Designing a nanobody against a HutD/Ves family protein

The target is a HutD/Ves family protein from Burkholderia contaminans, or possibly one domain of it. The site is made mostly of β-strands, and it sets acidic and basic side chains among small nonpolar ones. The chemical problem is to cover the nonpolar surface while finding partners for the charges and backbone groups that would otherwise bond to water.

Target sequence: MSPTLIRSTTLVASPWKNGGGITREVASRENAWRVSIADIDRDGPFSRFDGIDRLLMVFDGTGMTLGDAGVLGKFDVARFPGEAPVTAHLADGPVRVFNLMTYRGAARASVDIVRAPGCWAVAADTALLLCAQGSVKVQAGPTFIALTPLDTLRIDKANPVEIAIEGDGVLVCTSLDTEADS

Starting nanobody sequence: QVQLQESGGGLVQAGDSLRLSCAASGRTFSTYFMGWFRQAPGKEREFVAGISLSGGLTHYADFVKGRFTISRDNVKNTVYLQMNSLKPEDTAVYYCAASSNVRSWLGLESYDYWGQGTQVTVSS

Modelled complex:
Amino acid sequence: MSPTLIRSTTLVASPWKNGGGITREVASRENAWRVSIADIDRDGPFSRFDGIDRLLMVFDGTGMTLGDAGVLGKFDVARFPGEAPVTAHLADGPVRVFNLMTYRGAARASVDIVRAPGCWAVAADTALLLCAQGSVKVQAGPTFIALTPLDTLRIDKANPVEIAIEGDGVLVCTSLDTEADS
Amino acid sequence: QVQLQESGGGLVQAGDSLRLSCAASGRTFSTYFMGWFRQAPGKEREFVAGISLSGGLTHYADFVKGRFTISRDNVKNTVYLQMNSLKPEDTAVYYCAASSNVRSWLGLESYDYWGQGTQVTVSS
Repeated sequence: MSPTLIRSTTLVASPWKNGGGITREVASRENAWRVSIADIDRDGPFSRFDGIDRLLMVFDGTGMTLGDAGVLGKFDVARFPGEAPVTAHLADGPVRVFNLMTYRGAARASVDIVRAPGCWAVAADTALLLCAQGSVKVQAGPTFIALTPLDTLRIDKANPVEIAIEGDGVLVCTSLDTEADS
Repeated sequence: QVQLQESGGGLVQAGDSLRLSCAASGRTFSTYFMGWFRQAPGKEREFVAGISLSGGLTHYADFVKGRFTISRDNVKNTVYLQMNSLKPEDTAVYYCAASSNVRSWLGLESYDYWGQGTQVTVSS
């Protein structure tokens, strides 16, 4: 396995053209998947993305409504196709969201919320452990690392690995695999 | 789709040792995280110890650390809880639990399968 630490201070903030939010890309794989964090400050429509499946999770703030899908509170997940016309309506003030995009047919992903103390077993081309809340200490094989909010530990070629997660924080743990043509 | 059966409980005196066993039947024991929980009368079920698929990672509740040891035998499809230096406050029904994915050691919702429990009673 190949661990890489992505500190929150290295994430590039990309303001939205309409001024309604900021996106920070955490990691991506060309033509397969993209993981980002967004701060959403105002109601508004989401961009449409042909051929993309989306998973969106609120992990800070009081929540929001996405179209007719009901209210998403903290750590609630919505899954929807990128082609869907989706408008966000904030419940009370800004929200911070985890955004996972996969190209349909090119990648598959799963997401788990791990609350310290916990354990996560993963076998994947890429695993991302994003600290959403609090502080954690992660042990993955010989790797020992502390994470605070918006830090991510990336593990490539997890074949497999059992990961100890200590402390009192919350991680959003994503496994990502590139689909091979059969 | 795993069935769990605890054994080894009983009545002992304070300071004694006791070893609990949990036999698993059904599919692929080695693919499950295993945990021990306990429930005293009038109290909520609480985490005691947990062990990863391979047995390489373990976690213990603060109140039992140093006295109890969790282990597993993936050939015999059994998880164990060795309990030393038992105290009257350890009196409870002890439950074995299994999960294909542990999101929190302490959370009951992380575990999909449960045994029926075995009574441990520690007298003064």

Residues are numbered sequentially along each chain, not by an antibody scheme. All structures and binding outcomes here are computational estimates, and none has been measured.

In the starting model, the binder's CDR2 gathers around target Glu162, with hydrogen bonds from Ser52, Leu53 and Ser54. CDR3 runs past target Asp112, Arg115 and Pro117, and Phe33 of CDR1 rests against target Cys119 and Ala121. Each design below makes one swap in the parent sequence, meaning the best sequence so far, and is compared with it.

1. Phenylalanine in place of Leu57 is predicted to improve binding. The binder's leucine, in CDR2, lies against target Glu162, Ile163 and Ala164. The ring keeps these contacts and also reaches target Gln139, while binder Leu53 settles against target Ala121. A broader nonpolar side chain probably covers this strand surface more fully. Phe57 enters the parent sequence.

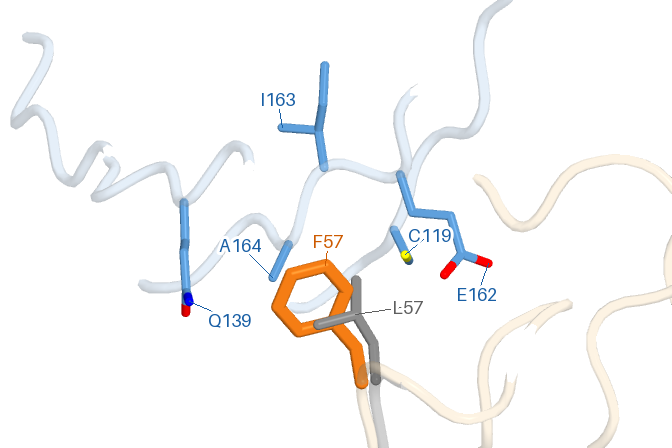
Phenylalanine (orange, new) in place of Leu57 (gray, old), with target residues in blue, including Gln139, Glu162, Ile163 and Ala164. Dashes in these pictures mark polar contacts in a single prediction; the text counts only contacts that most of the models share.

2. Glycine in place of Phe57 brings a large predicted loss, and the model can no longer place the binder reliably. Glycine has no side chain to cover the target patch from Gln139 to Ala164, and it may also loosen CDR2. The parent keeps its phenylalanine.

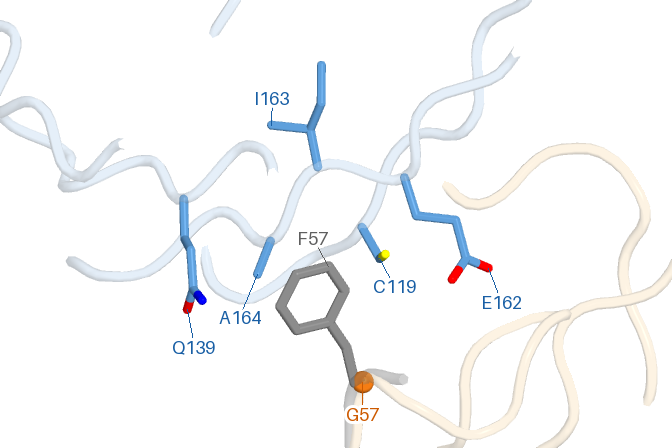
Glycine in place of Phe57, laid onto the parent's pose near target Gln139, Glu162, Ile163 and Ala164.

3. With alanine in place of Ser54, computed binding falls sharply and no dependable complex emerges. This CDR2 serine hydrogen-bonds to target Glu162 through both its backbone and its side chain. Alanine lacks only the hydroxyl, which suggests that the carboxylate needs this donor. The swap is discarded.

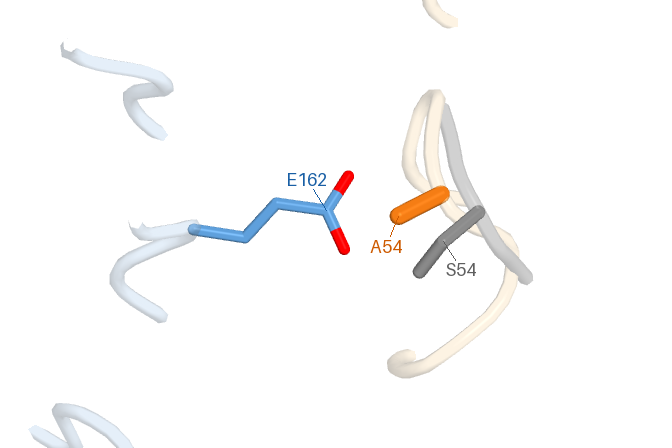
Alanine in place of Ser54, superimposed on the parent's pose beside target Glu162.

4. Aspartate in place of Ser52 is predicted to impair binding severely, leaving the binder's position uncertain. Ser52 is another CDR2 hydrogen-bond partner of target Glu162. Aspartate would remove a donor and set one negative charge against another, a likely reason for the loss. Ser52 stays.

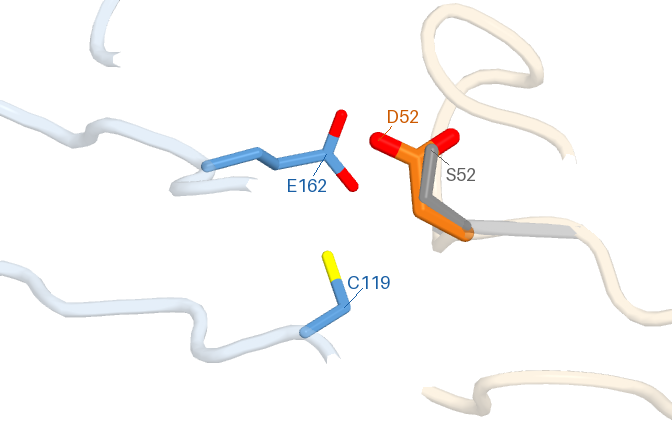
Aspartate in place of Ser52, laid onto the parent's pose near target Cys119 and Glu162.

5. Phenylalanine in place of Ser52 gives a large predicted loss, again without a trustworthy arrangement of the chains. The ring carries no charge, but it cannot hydrogen-bond to target Glu162 and may crowd its neighbors. Taken together, the two swaps suggest that the position calls for a small donor. The parent is unchanged.

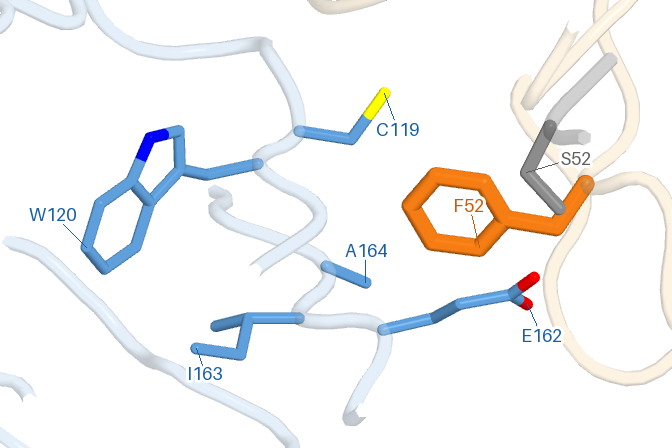
Phenylalanine in place of Ser52, with target Cys119, Trp120, Glu162, Ile163 and Ala164.

6. Aspartate in place of Leu53 sends computed binding far down, and the model settles on no reliable complex. In the parent, this CDR2 leucine touches target Ala121 and bonds through its backbone to target Glu162. A new negative charge so near that glutamate is the probable difficulty. Leucine is retained.

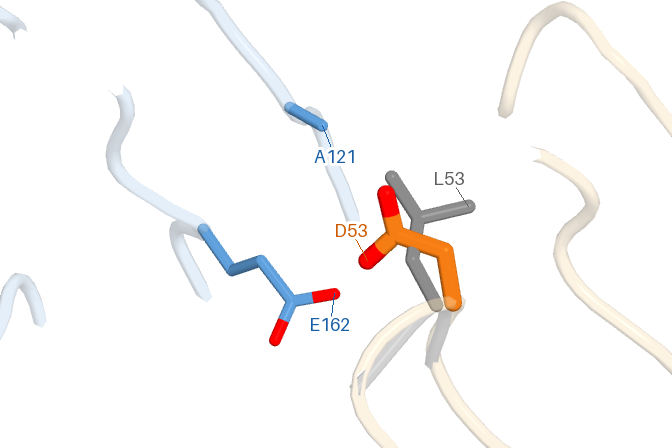
Aspartate in place of Leu53, shown on the parent's pose with target Ala121 and Glu162.

7. Arginine in place of Phe33 is predicted to impair binding greatly, and the docking becomes uncertain. The binder's CDR1 ring covers target Cys119 and Ala121. Neither small side chain can compensate a buried positive charge, which may explain the result. Phe33 remains.

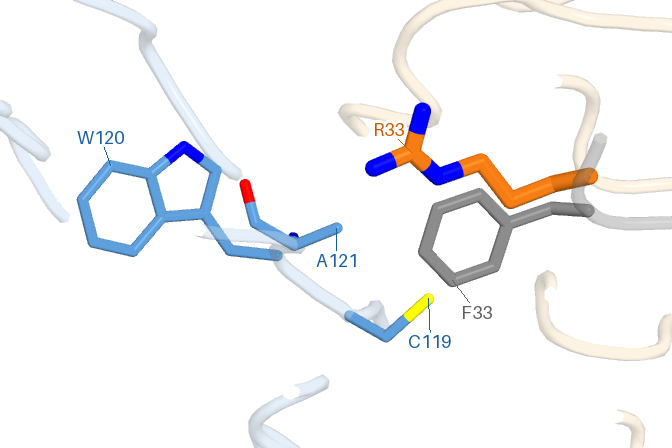
Arginine in place of Phe33, with target Cys119, Trp120 and Ala121.

8. For lysine in place of Ser104, the predicted loss is large and no credible binding geometry is found. The CDR3 serine only grazes target Arg115, Pro117 and Gly118, so there is little contact to lose. The cause may lie in what lysine adds, namely length and a positive charge near Arg115. The swap is dropped.

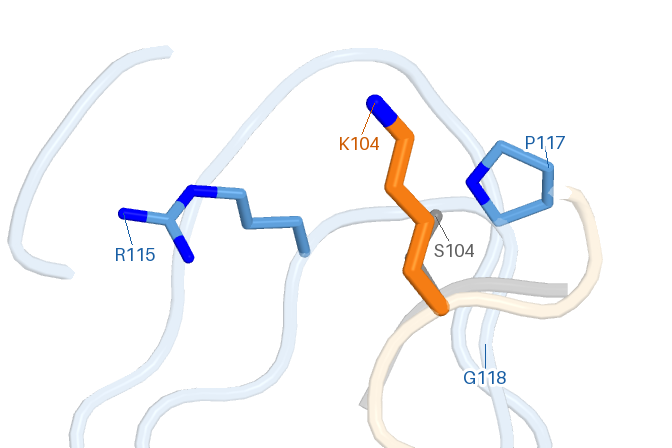
Lysine in place of Ser104, with target Arg115, Pro117 and Gly118.

9. Lysine in place of Arg103 leaves computed binding about the same. In the parent, this CDR3 arginine forms a salt bridge with target Asp112 and a backbone-to-backbone hydrogen bond with target Arg115. Lysine preserves both and also leans against Asp112, so the two flexible cations appear interchangeable. The parent keeps arginine.

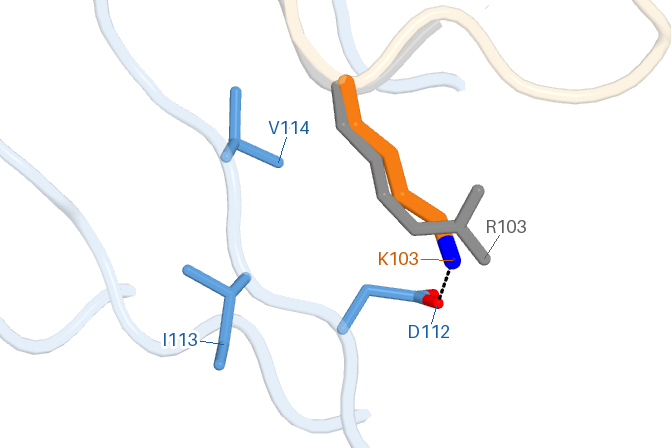
Lysine in place of Arg103, with target Asp112, Ile113 and Val114.

10. With tyrosine in place of Arg103, computed binding drops steeply and the binder has no well-defined placement. Tyrosine cannot form the salt bridge to target Asp112, and its broad, rigid ring may fit poorly where the backbone approaches target Arg115. The design does not separate these effects, and it is set aside.

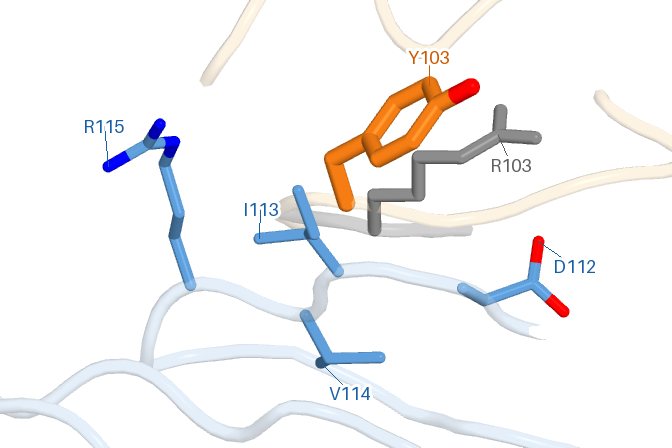
Tyrosine in place of Arg103, laid onto the parent's pose near target Asp112, Ile113, Val114 and Arg115.

11. Arginine in place of Asn101 yields a predicted gain. The CDR3 asparagine makes a neutral hydrogen bond to target Asp112, and arginine makes a salt bridge instead. The added attraction between opposite charges plausibly accounts for the gain. The parent sequence now carries Phe57 and Arg101.

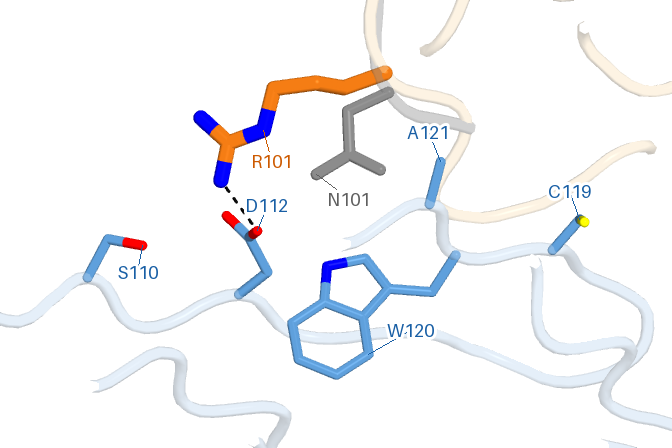
Arginine in place of Asn101, with target Ser110, Asp112, Cys119, Trp120 and Ala121.

12. Proline in place of Leu53 makes little difference to predicted binding. Proline has no backbone NH to donate to target Glu162, which it only brushes, and the contact with target Ala121 disappears. Binder Phe57 meanwhile gains a contact with target Cys119. Leucine's contacts therefore seem dispensable, supporting the idea that charge was the trouble with aspartate. Leu53 stays in the parent.

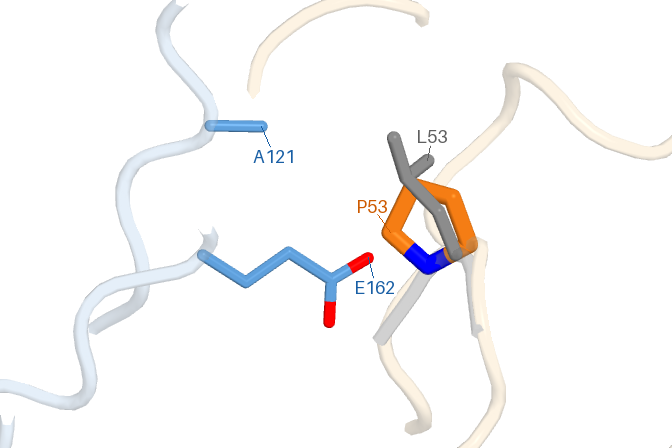
Proline in place of Leu53, with target Ala121 and Glu162.

13. Arginine in place of Val102 is predicted to impair binding heavily. The CDR3 valine makes only slight contact with target Cys119, whereas arginine forms a salt bridge with target Asp112. Binder Ser104 gains packing and a hydrogen bond with target Arg115, while binder Arg103 no longer presses against Asp112. These contacts do not explain so large a loss, although three consecutive arginines may repel one another and compete for one carboxylate. Valine is kept.

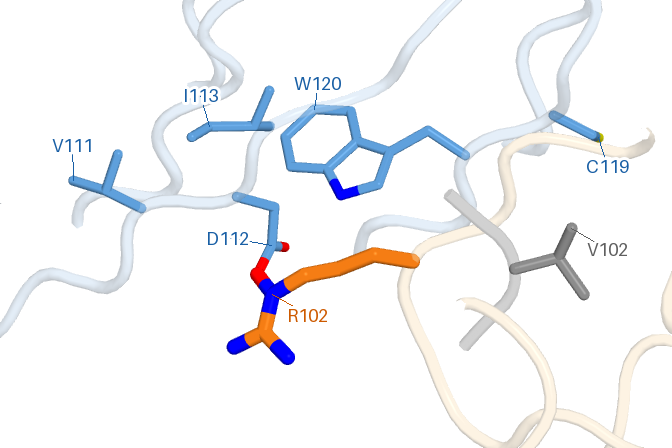
Arginine in place of Val102, with target Val111, Asp112, Ile113, Cys119 and Trp120.

14. With threonine in place of Ser54, computed binding is essentially unchanged. Threonine keeps the backbone and side-chain hydrogen bonds to target Glu162 and adds nonpolar contact with it, while binder Phe33 reaches target Trp120. Set beside the alanine design, this points to the hydroxyl as the feature that matters. The parent retains serine.

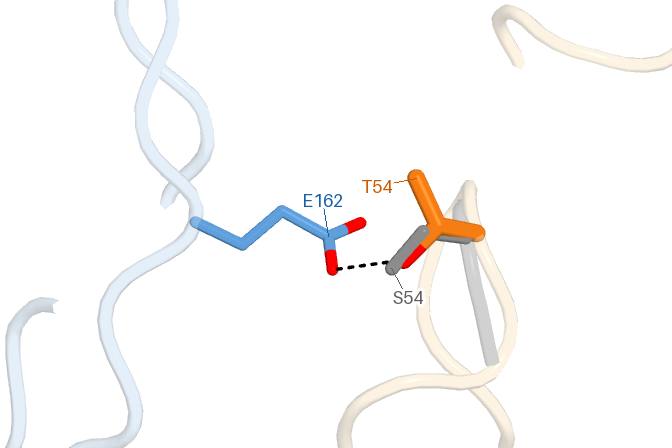
Threonine in place of Ser54, beside target Glu162.

15. Isoleucine in place of Arg103 produces a large predicted gain. In this parent, the arginine lies along target Asp112, Ile113 and Val114, with a salt bridge to Asp112 and a backbone bond to Arg115. Isoleucine gives these up, resting against target Cys119 and pairing with its backbone. Binder Arg101 gains a backbone bond to target Ala121, binder Val102 meets target Asp112, and binder Phe33 reaches target Trp120, although binder Phe57 loses touch with target Ile163. CDR3 appears to realign along the target strand, which would suit a β-branched residue. Arg101, absent when tyrosine was tried, may also make a second cation unnecessary. The swap is kept.

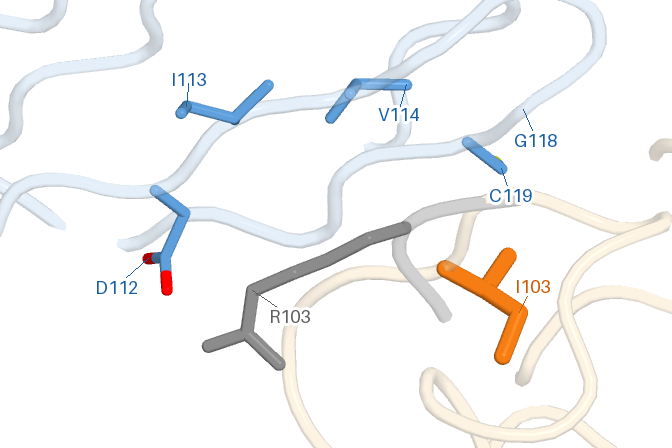
Isoleucine in place of Arg103, with target Asp112, Ile113, Val114, Gly118 and Cys119.

The best design overall carries Phe57, Arg101 and Ile103. Its predicted binding is far better than that of the starting nanobody, and its interface is modelled with confidence.

Final nanobody sequence: QVQLQESGGGLVQAGDSLRLSCAASGRTFSTYFMGWFRQAPGKEREFVAGISLSGGFTHYADFVKGRFTISRDNVKNTVYLQMNSLKPEDTAVYYCAASSRVISWLGLESYDYWGQGTQVTVSS

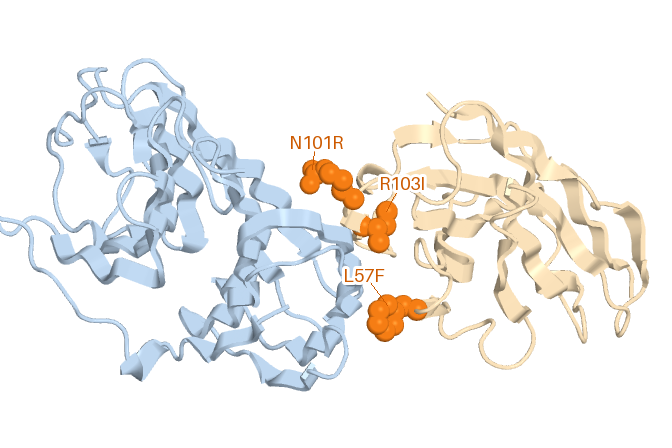
The final complex, with the target in pale blue, the binder in pale orange and the side chains that differ from the start as orange spheres.

Against this target, the predictions favor small hydroxyl donors around target Glu162: serine at binder position 52 and serine or threonine at 54. They favor aromatic cover beside them, with binder Phe33 over target Cys119, Trp120 and Ala121, and binder Phe57 over target Gln139, Glu162 and Ala164. Binder position 53 accepts leucine or proline.

In CDR3, they favor Arg101 as the salt-bridge partner of target Asp112, followed by compact Val102, Ile103 and Ser104. The backbones of binder Arg101, Ile103 and Trp105 then pair with those of target Ala121, Cys119 and Pro117. Binder His59, Trp105 and Leu106 also surround target Pro117, though they were never varied.

The swaps to avoid, according to the models, are aspartate at binder positions 52 or 53, loss of the hydroxyl at 52 or 54, glycine at 57, tyrosine at 103, and added positive charge at 33, 102 or 104.